Mutations at the interface of a nanobody and a bacterial antitoxin domain

The surface that the starting nanobody covers is a loop of the target, together with part of the helix before it and the end of the chain. It mixes small polar and acidic side chains with exposed hydrophobic ones. The target is the antitoxin Xre/MbcA/ParS-like toxin-binding domain-containing protein of a gammaproteobacterium, possibly just one domain of it, and the binder is a 116-residue VHH. All structures and binding effects described here are computed predictions, not measurements.

Target sequence: MLHTNNALINNRQSALTEAERKQQTQLIMQLFAHWRLNYKQQAIVLGLSANTETSIYLYKCGKRYLPEYRDIQDRIKHLLTIHKYLRRAYSSNKELAYRWIVTPNTDFNLCSPFDVIDQEGHMGLVKIRHYLEANQFT

Starting nanobody: QVQLQESGGGLVQAGGSLRLSCVASGRNARILDAVWFRQAPGKERKFVAAINDRGTKLAESVKGRFTISRDNAKNTVHLQMNSLKPEDTAVYYCHSKIRNSLRHYWGKGTQVTVSS

The predicted pose of the binder on its target:
């Protein structure tokens, strides 16, 4: 699994320890619980196939950690950033922050941000993050 | 300078109707789109209806009873509320994107009270 260049990769990609993987997995599952996503929606947001519902259940139980490959790790970073922006934008109203991802949005042709992610995949997630960044606080 | 103002709230008996309005004011202020939210006492603010150039969207709990529309000539968005239920009691807020600033603005809200 590890090879001689692991230290160089870690410097560039911030490779996770087992404890960090556990914490990351718990944090993401807690976020999805706050957003009240079903298992299919959670798989879509993470870029997993619909057949990974068992894996998601294991992540929720703490018996398996989220995969380390780049696509999922990048999506996780986007999701945590989105959460930060939402809590800041809706600091006085947690329900608006937590339900934003599934709430119809006039800037997305009355689709929810989740619908954008479902239709556009990883780039949809990036689009949502940039939307919040651009509309946040000015 | 730019402000949103809701109106049309009040007390109504169950089964009745109310028509809420959301008007933007300010120099060259023009409503581009709008979302109605509502907040019941002690509860979080929830989505009710949205409108933009492409169409409308309603929360499942109000489909068939509420209609959202826009009057561009009067720079106004309306929420027509029919067959009102006590569960519809809330402060209703308009949240709109305005062309002049391209920012989203919140109104101050209008109280709707539905008695049984």

Residues are numbered sequentially along each chain, not by an antibody scheme. In the starting model, the binder's Asp33 and Asn52 hydrogen-bond to target Thr106, while its Lys97 and His104 engage target Asp107. Binder Phe47 and Lys57 rest on target Pro104, and the framework residues Glu44, Arg45 and Trp106 meet the target helix at Glu95 and Leu96. Every mutation is in the binder. Each mutant is made from and compared with the current lead, initially the starting design.

1. Asp33→Asn, in CDR1, is predicted to be harmful. The aspartate hydrogen-bonds to and packs against target Thr106, but also lies near the like-charged target Asp107. Asparagine removes that charge with little change in shape, yet the mutant cannot be placed reliably on the target. The carboxylate may be worth more as a hydrogen-bond acceptor than it costs in repulsion.

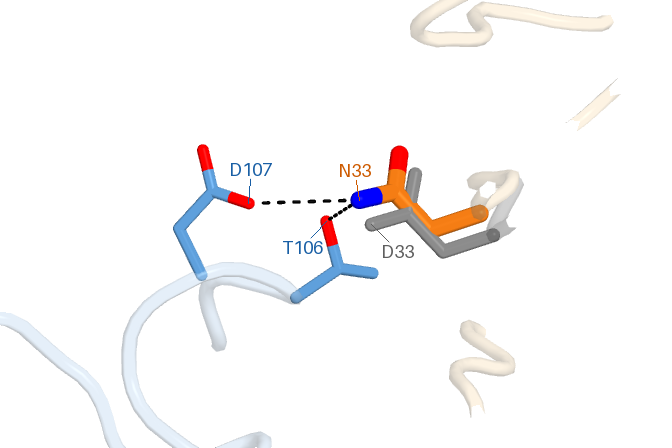
Asp33→Asn beside target Thr106 and Asp107, with the old side chain in gray, the new one in orange and target residues in blue. These views use one predicted model apiece and draw its polar contacts as dashes; some don't hold up in repeat predictions, and the text doesn't count them.

2. With Ile51→Ser, in CDR2, the modelled interaction gets weaker. The isoleucine only grazes target Thr106, and the serine mutant has no well-defined binding mode. So little contact hardly explains the loss; the larger hydrophobic side chain may instead support CDR2 from within the nanobody.

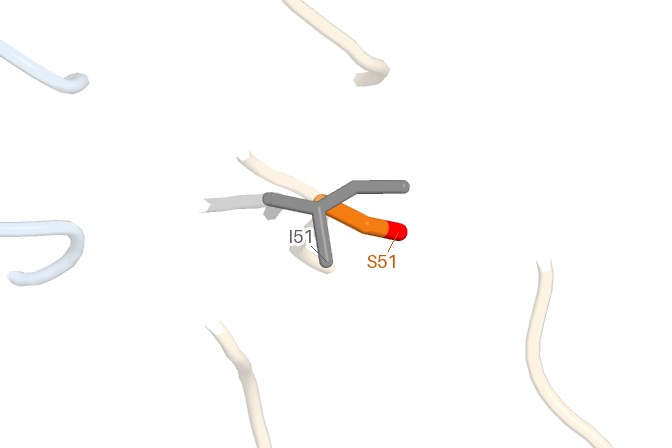
Ile51→Ser, with no target residue near enough to be drawn.

3. Asp33→Asn + Thr56→Leu + His104→Gln is predicted to bind more weakly. In the current lead, Asp33 hydrogen-bonds to target Thr106, Thr56 in CDR2 brushes target Leu110, and His104 in CDR3 hydrogen-bonds to target Asp107. The mutant's position on the target is uncertain. Asp33→Asn is unfavorable alone and could account for the result, so little can be learned about the other two mutations.

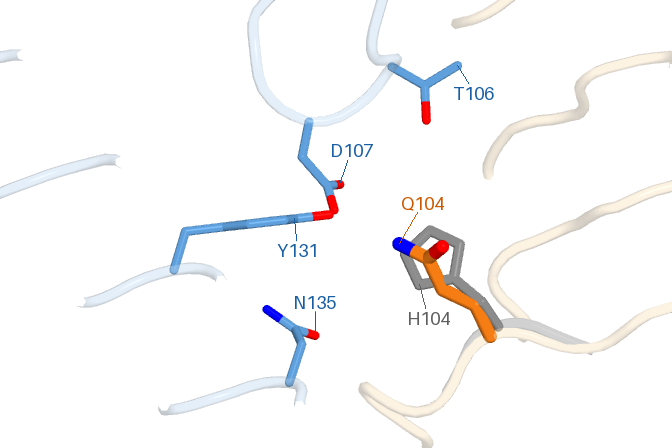
His104→Gln, overlaid on the earlier design's pose, with target Thr106, Asp107, Tyr131 and Asn135.

4. Leu102→Lys, in CDR3, is predicted to be helpful. The leucine has no persistent contact with the target, whereas the lysine just reaches target Thr138, the last residue of the chain. That contact is too faint to explain much, although a flexible, charged side chain plausibly suits this edge of the interface better than a hydrophobic one without a partner. This mutant becomes the current lead.

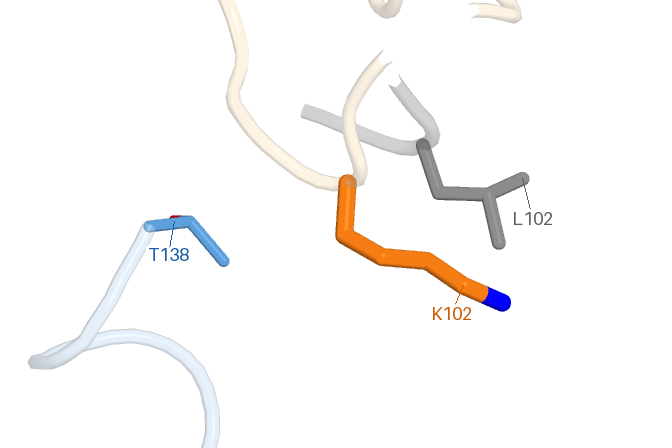
Leu102→Lys near target Thr138.

5. The modelled interface deteriorates with His104→Glu. In the current lead, this CDR3 histidine lies only loosely against target Thr106, Asp107 and Tyr131. The glutamate makes similarly faint contact with target Tyr90 and Tyr131, and binder Lys97 gains packing on target Asp107. Placing another carboxylate near Asp107 may carry a cost, but the contacts give no clear explanation.

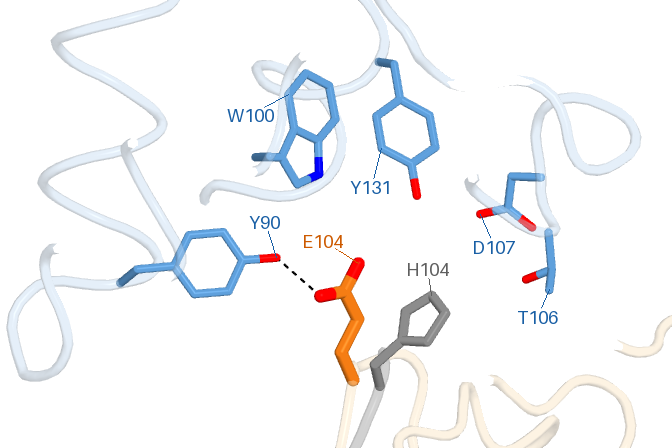
His104→Glu among target Tyr90, Trp100, Thr106, Asp107 and Tyr131.

6. Lys97→Leu, in CDR3, is predicted to bind much more weakly. The lysine forms a salt bridge with target Asp107, which leucine cannot do, and no reliable complex emerges for the mutant. Because this is the only mutation, the result suggests that the charge pair anchors the interface. The lysine may also offset the repulsion between target Asp107 and binder Asp33.

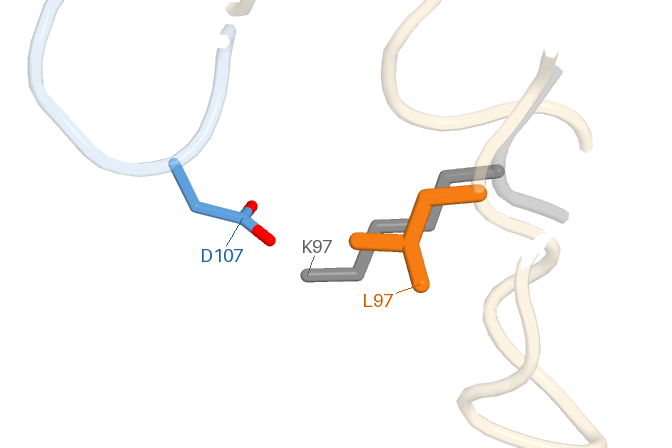
Lys97→Leu beside target Asp107.

7. For Ala50→Asp + Thr56→Val + Lys57→Arg, all in CDR2, the modelled interaction gets far weaker. Before mutation, Ala50 lightly touches target Thr106 and Leu110, Thr56 skims Leu110, and Lys57 lies against target Pro104 and Leu110. Afterwards the nanobody has no settled orientation. A carboxylate beside a leucine and a bulkier guanidinium on this hydrophobic patch are both possible causes, but they cannot be separated.

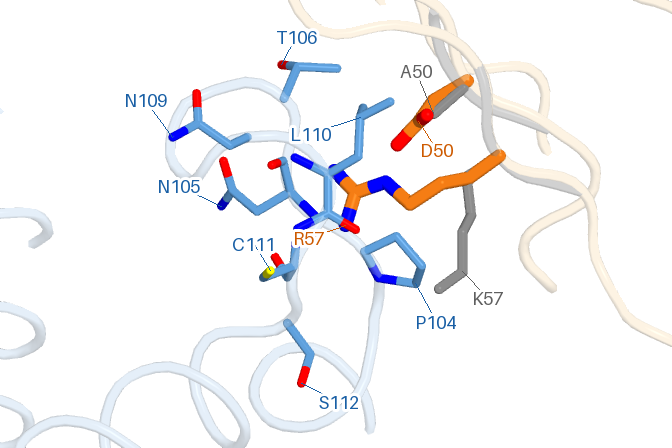
Lys57→Arg and Ala50→Asp, overlaid on the earlier design's pose, with target Pro104, Asn105, Thr106, Asn109 and Leu110 among the residues drawn.

8. Ala34→Ile, in CDR1, is predicted to be harmful. Both side chains make only marginal contact with target Thr106, so the added bulk gains nothing there. Elsewhere, binder Phe37 and Arg45 lose their packing on target Leu96. The branched side chain may disturb the nanobody's own packing enough to change how its framework meets the helix.

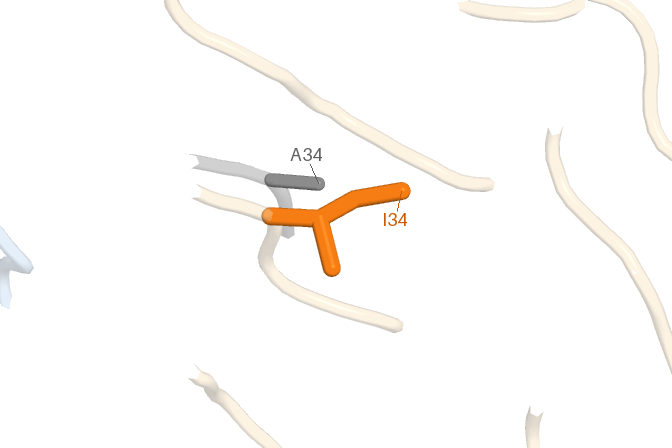
Ala34→Ile, with no target residue within drawing range.

9. Ala50→Leu + Lys102→Tyr + Arg103→Ala makes the modelled interface deteriorate sharply. In the current lead, Ala50 sits at the fringe of target Thr106 and Leu110, while in CDR3 Lys102 grazes target Thr138 and Arg103 packs against it. The mutant's contacts cannot be assigned with confidence. Crowding at position 50 or the removal of positive charge near the target's C terminus could be responsible, and neither is tested separately.

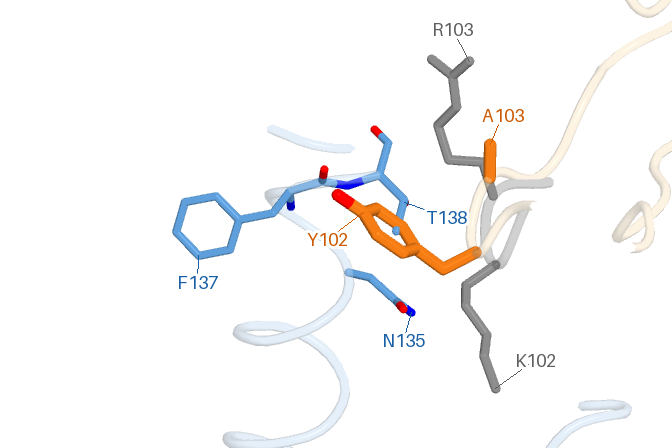
Lys102→Tyr and Arg103→Ala, overlaid on the earlier design's pose, with target Asn135, Phe137 and Thr138.

10. Lys57→Met is predicted to be very harmful. The CDR2 lysine lays its aliphatic stem against target Pro104 and Leu110. Methionine is similar in length and might be expected to do the same, yet the mutant finds no dependable fit. The packing contacts do not explain this; the lysine's polar tip may matter for solvation or for the shape of CDR2.

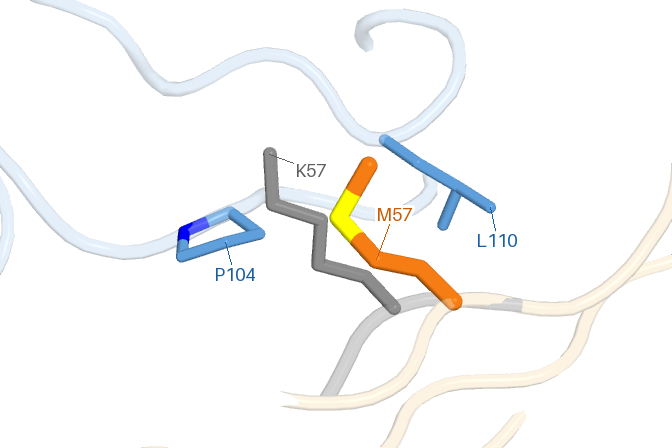
Lys57→Met beside target Pro104 and Leu110.

11. Asn52→Met, in CDR2, is predicted to bind far more tightly. The asparagine hydrogen-bonds to the backbone of target Thr106 and packs against Thr106 and Leu110. Methionine gives up the hydrogen bond but keeps the packing, and the nanobody shifts on the target. Binder Phe37 moves from target Leu96 to Pro104, and binder Arg45 also leaves Leu96. Binder Glu44 exchanges packing on target Glu95 for salt bridges with target Arg36 and Arg99. The gain probably reflects both a flexible nonpolar side chain that suits Leu110 and the better charge pairing of the new orientation. This mutant, which retains Lys102, becomes the current lead.

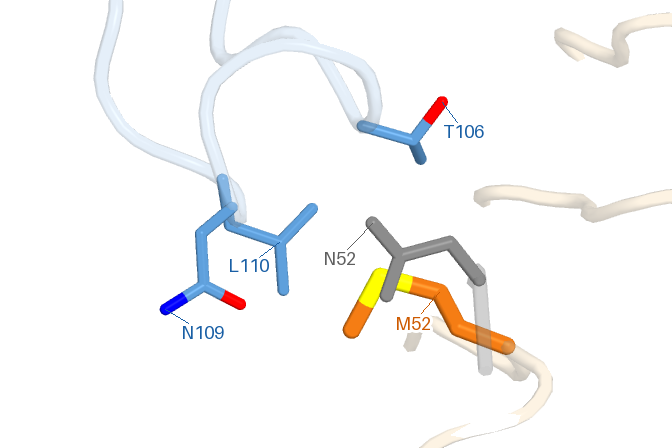
Asn52→Met with target Thr106, Asn109 and Leu110.

12. Ser101→Leu, in CDR3, is predicted to be harmless, with no clear benefit either. Neither serine nor leucine stays in contact with the target, which is consistent with a position that tolerates both a small polar and a larger hydrophobic side chain. The current lead is unchanged.

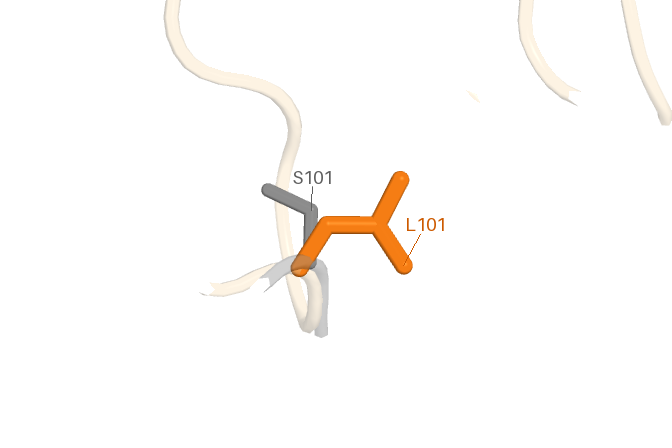
Ser101→Leu, with no target residue close enough to appear.

13. With His104→Glu, now in the Met52 background, the modelled interaction gets weaker. The histidine hydrogen-bonds to target Thr106. The glutamate instead hydrogen-bonds to target Tyr90, Trp100, Asn105 and Tyr131, and binder Lys97 gains hydrogen bonds to target Asn105 and Thr106. The richer network does not account for the outcome. One possibility is that it fails to repay the cost of removing water from a carboxylate.

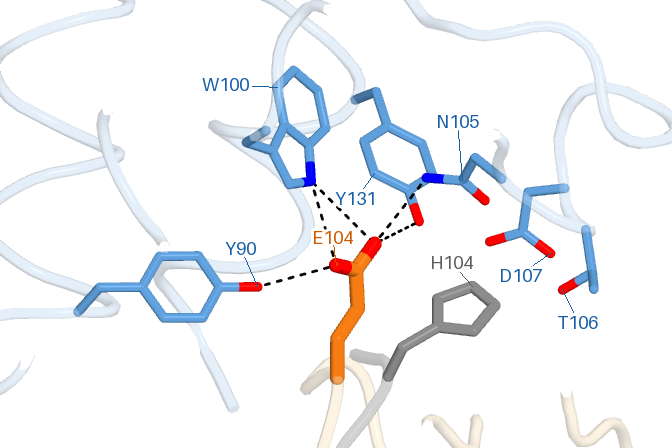
His104→Glu with target Tyr90, Trp100, Asn105, Thr106, Asp107 and Tyr131.

14. Asp33→Ile + Met52→Ala + Arg54→Lys is predicted to bind much more weakly. In the current lead, Asp33 hydrogen-bonds to target Thr106, Met52 covers target Thr106 and Leu110, and Arg54 in CDR2 hydrogen-bonds to target Asn109. No convincing arrangement of the mutant complex is found. Isoleucine has no polar side-chain group and alanine is probably too short to replace methionine, but the share of each mutation is unknown.

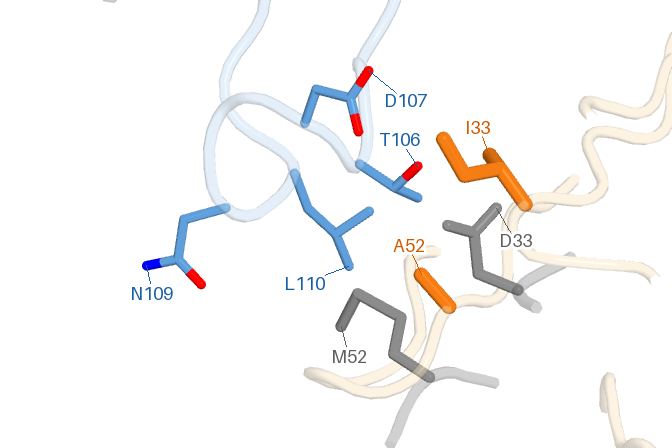
Asp33→Ile and Met52→Ala with target Thr106, Asp107, Asn109 and Leu110.

15. The modelled interface deteriorates severely with Val35→Phe + Lys97→Asn + Arg103→Glu. Val35 in CDR1 has only light contact with target Thr106 and Leu110, and Arg103 with target Ala89, whereas Lys97 packs on target Asp107 and forms the salt bridge. The mutant's placement is unresolved. Loss of the salt bridge is a likely contributor, as in mutant 6, although the bulky ring and the charge reversal may add to it.

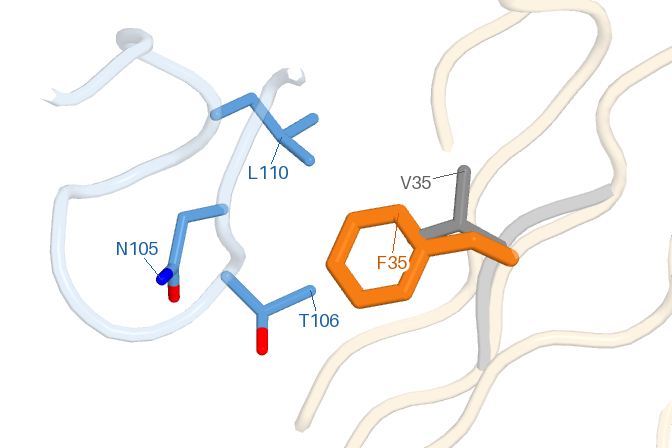
Val35→Phe, overlaid on the earlier design's pose, with target Asn105, Thr106 and Leu110.

16. Lys57→Tyr + Lys102→Ser + Arg103→Phe is predicted to be harmful. Tyr57 packs on target Leu110, as the lysine does. Where Lys102 only brushes target Asn135, the serine packs against it and hydrogen-bonds to both Asn135 and target Thr138. Phe103 turns the arginine's faint contact with target Ala89 into packing on Ala89 and Asn135. These added contacts leave the loss unexplained. All three mutations remove a positive charge, which may matter, but none is isolated here.

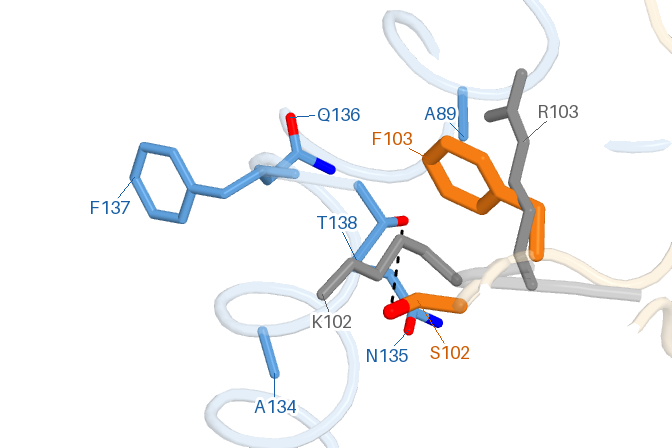
Lys102→Ser and Arg103→Phe with target Ala89 and the stretch from Ala134 to Thr138.

17. With Leu32→Lys + Ser101→Leu + His104→Glu, the modelled interface improves. Leu32 in CDR1 has no lasting contact with the target, while the lysine just reaches target Asp107. Position 101 remains out of contact. Glu104 replaces the histidine's hydrogen bond to target Thr106 with bonds to target Tyr90 and Trp100, and packs on target Phe137. Binder Lys97 again gains hydrogen bonds to target Asn105 and Thr106. Alone, Ser101→Leu is neutral and His104→Glu unfavorable, so the gain appears to need Lys32 or the combination. The added positive charge may balance the acidic groups around Asp107, but Leu32→Lys is never tested by itself. This mutant becomes the current lead.

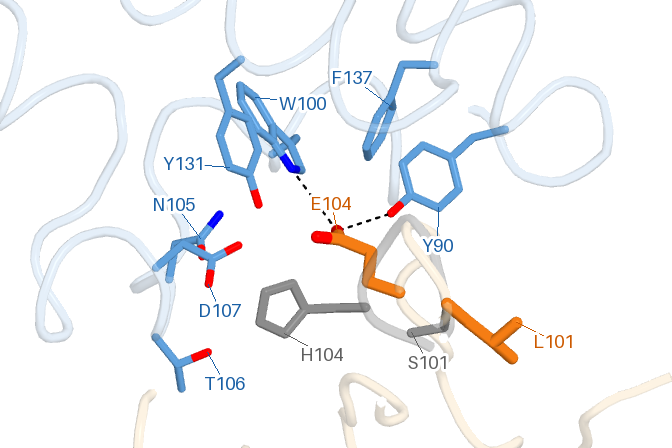
His104→Glu and Ser101→Leu with target Tyr90, Trp100, Asn105, Thr106, Asp107, Tyr131 and Phe137.

Mutant 17 is the best design overall. It carries Leu32→Lys + Asn52→Met + Ser101→Leu + Leu102→Lys + His104→Glu, has a confidently modelled interface, and is predicted to bind far more tightly than the starting nanobody.

Final nanobody: QVQLQESGGGLVQAGGSLRLSCVASGRNARIKDAVWFRQAPGKERKFVAAIMDRGTKLAESVKGRFTISRDNAKNTVHLQMNSLKPEDTAVYYCHSKIRNLKREYWGKGTQVTVSS

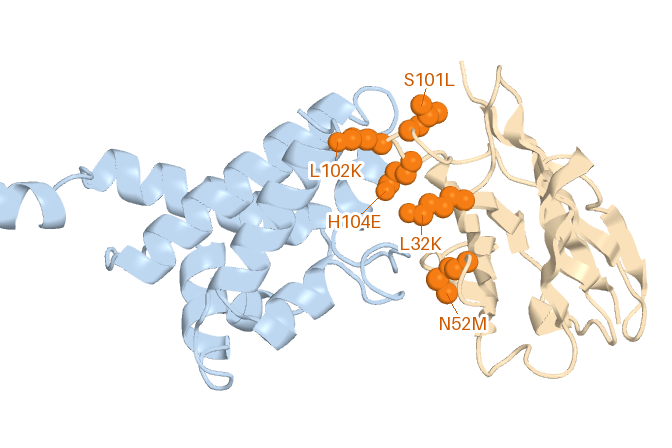
The final complex, with the target in pale blue, the binder in pale orange and the side chains that differ from the start as orange spheres.

The predictions favor a binder built around the target loop from Thr103 to Leu110. They favor a lysine at binder position 97 to pair with target Asp107, and an aspartate at 33 to hydrogen-bond to target Thr106 despite the nearby like charge. Target Leu110 is best served by nonpolar packing, notably from methionine at binder position 52, along with Phe47, Ala50 and the stem of Lys57. In the final model, the binder's framework adds Phe37 on target Thr103 and Pro104, Trp106 on target Leu96, and an acidic Glu44 facing target Arg36 and Arg99. At the edge, lysine is preferred to leucine at binder position 102, where it ends up against target Asn135 and Gln136. Glutamate at 104 can engage target Tyr90 and Trp100, but is favored only in the company of Lys32 and Leu101.

The predictions disfavor neutralizing binder Lys97 or Asp33, replacing Lys57 with methionine, shrinking Ile51 to serine and enlarging Ala34 to isoleucine. Larger or charged residues at binder position 50 are also suspect, though seen only in combinations. Extra hydrogen bonds and packing do not by themselves bring tighter predicted binding to this target.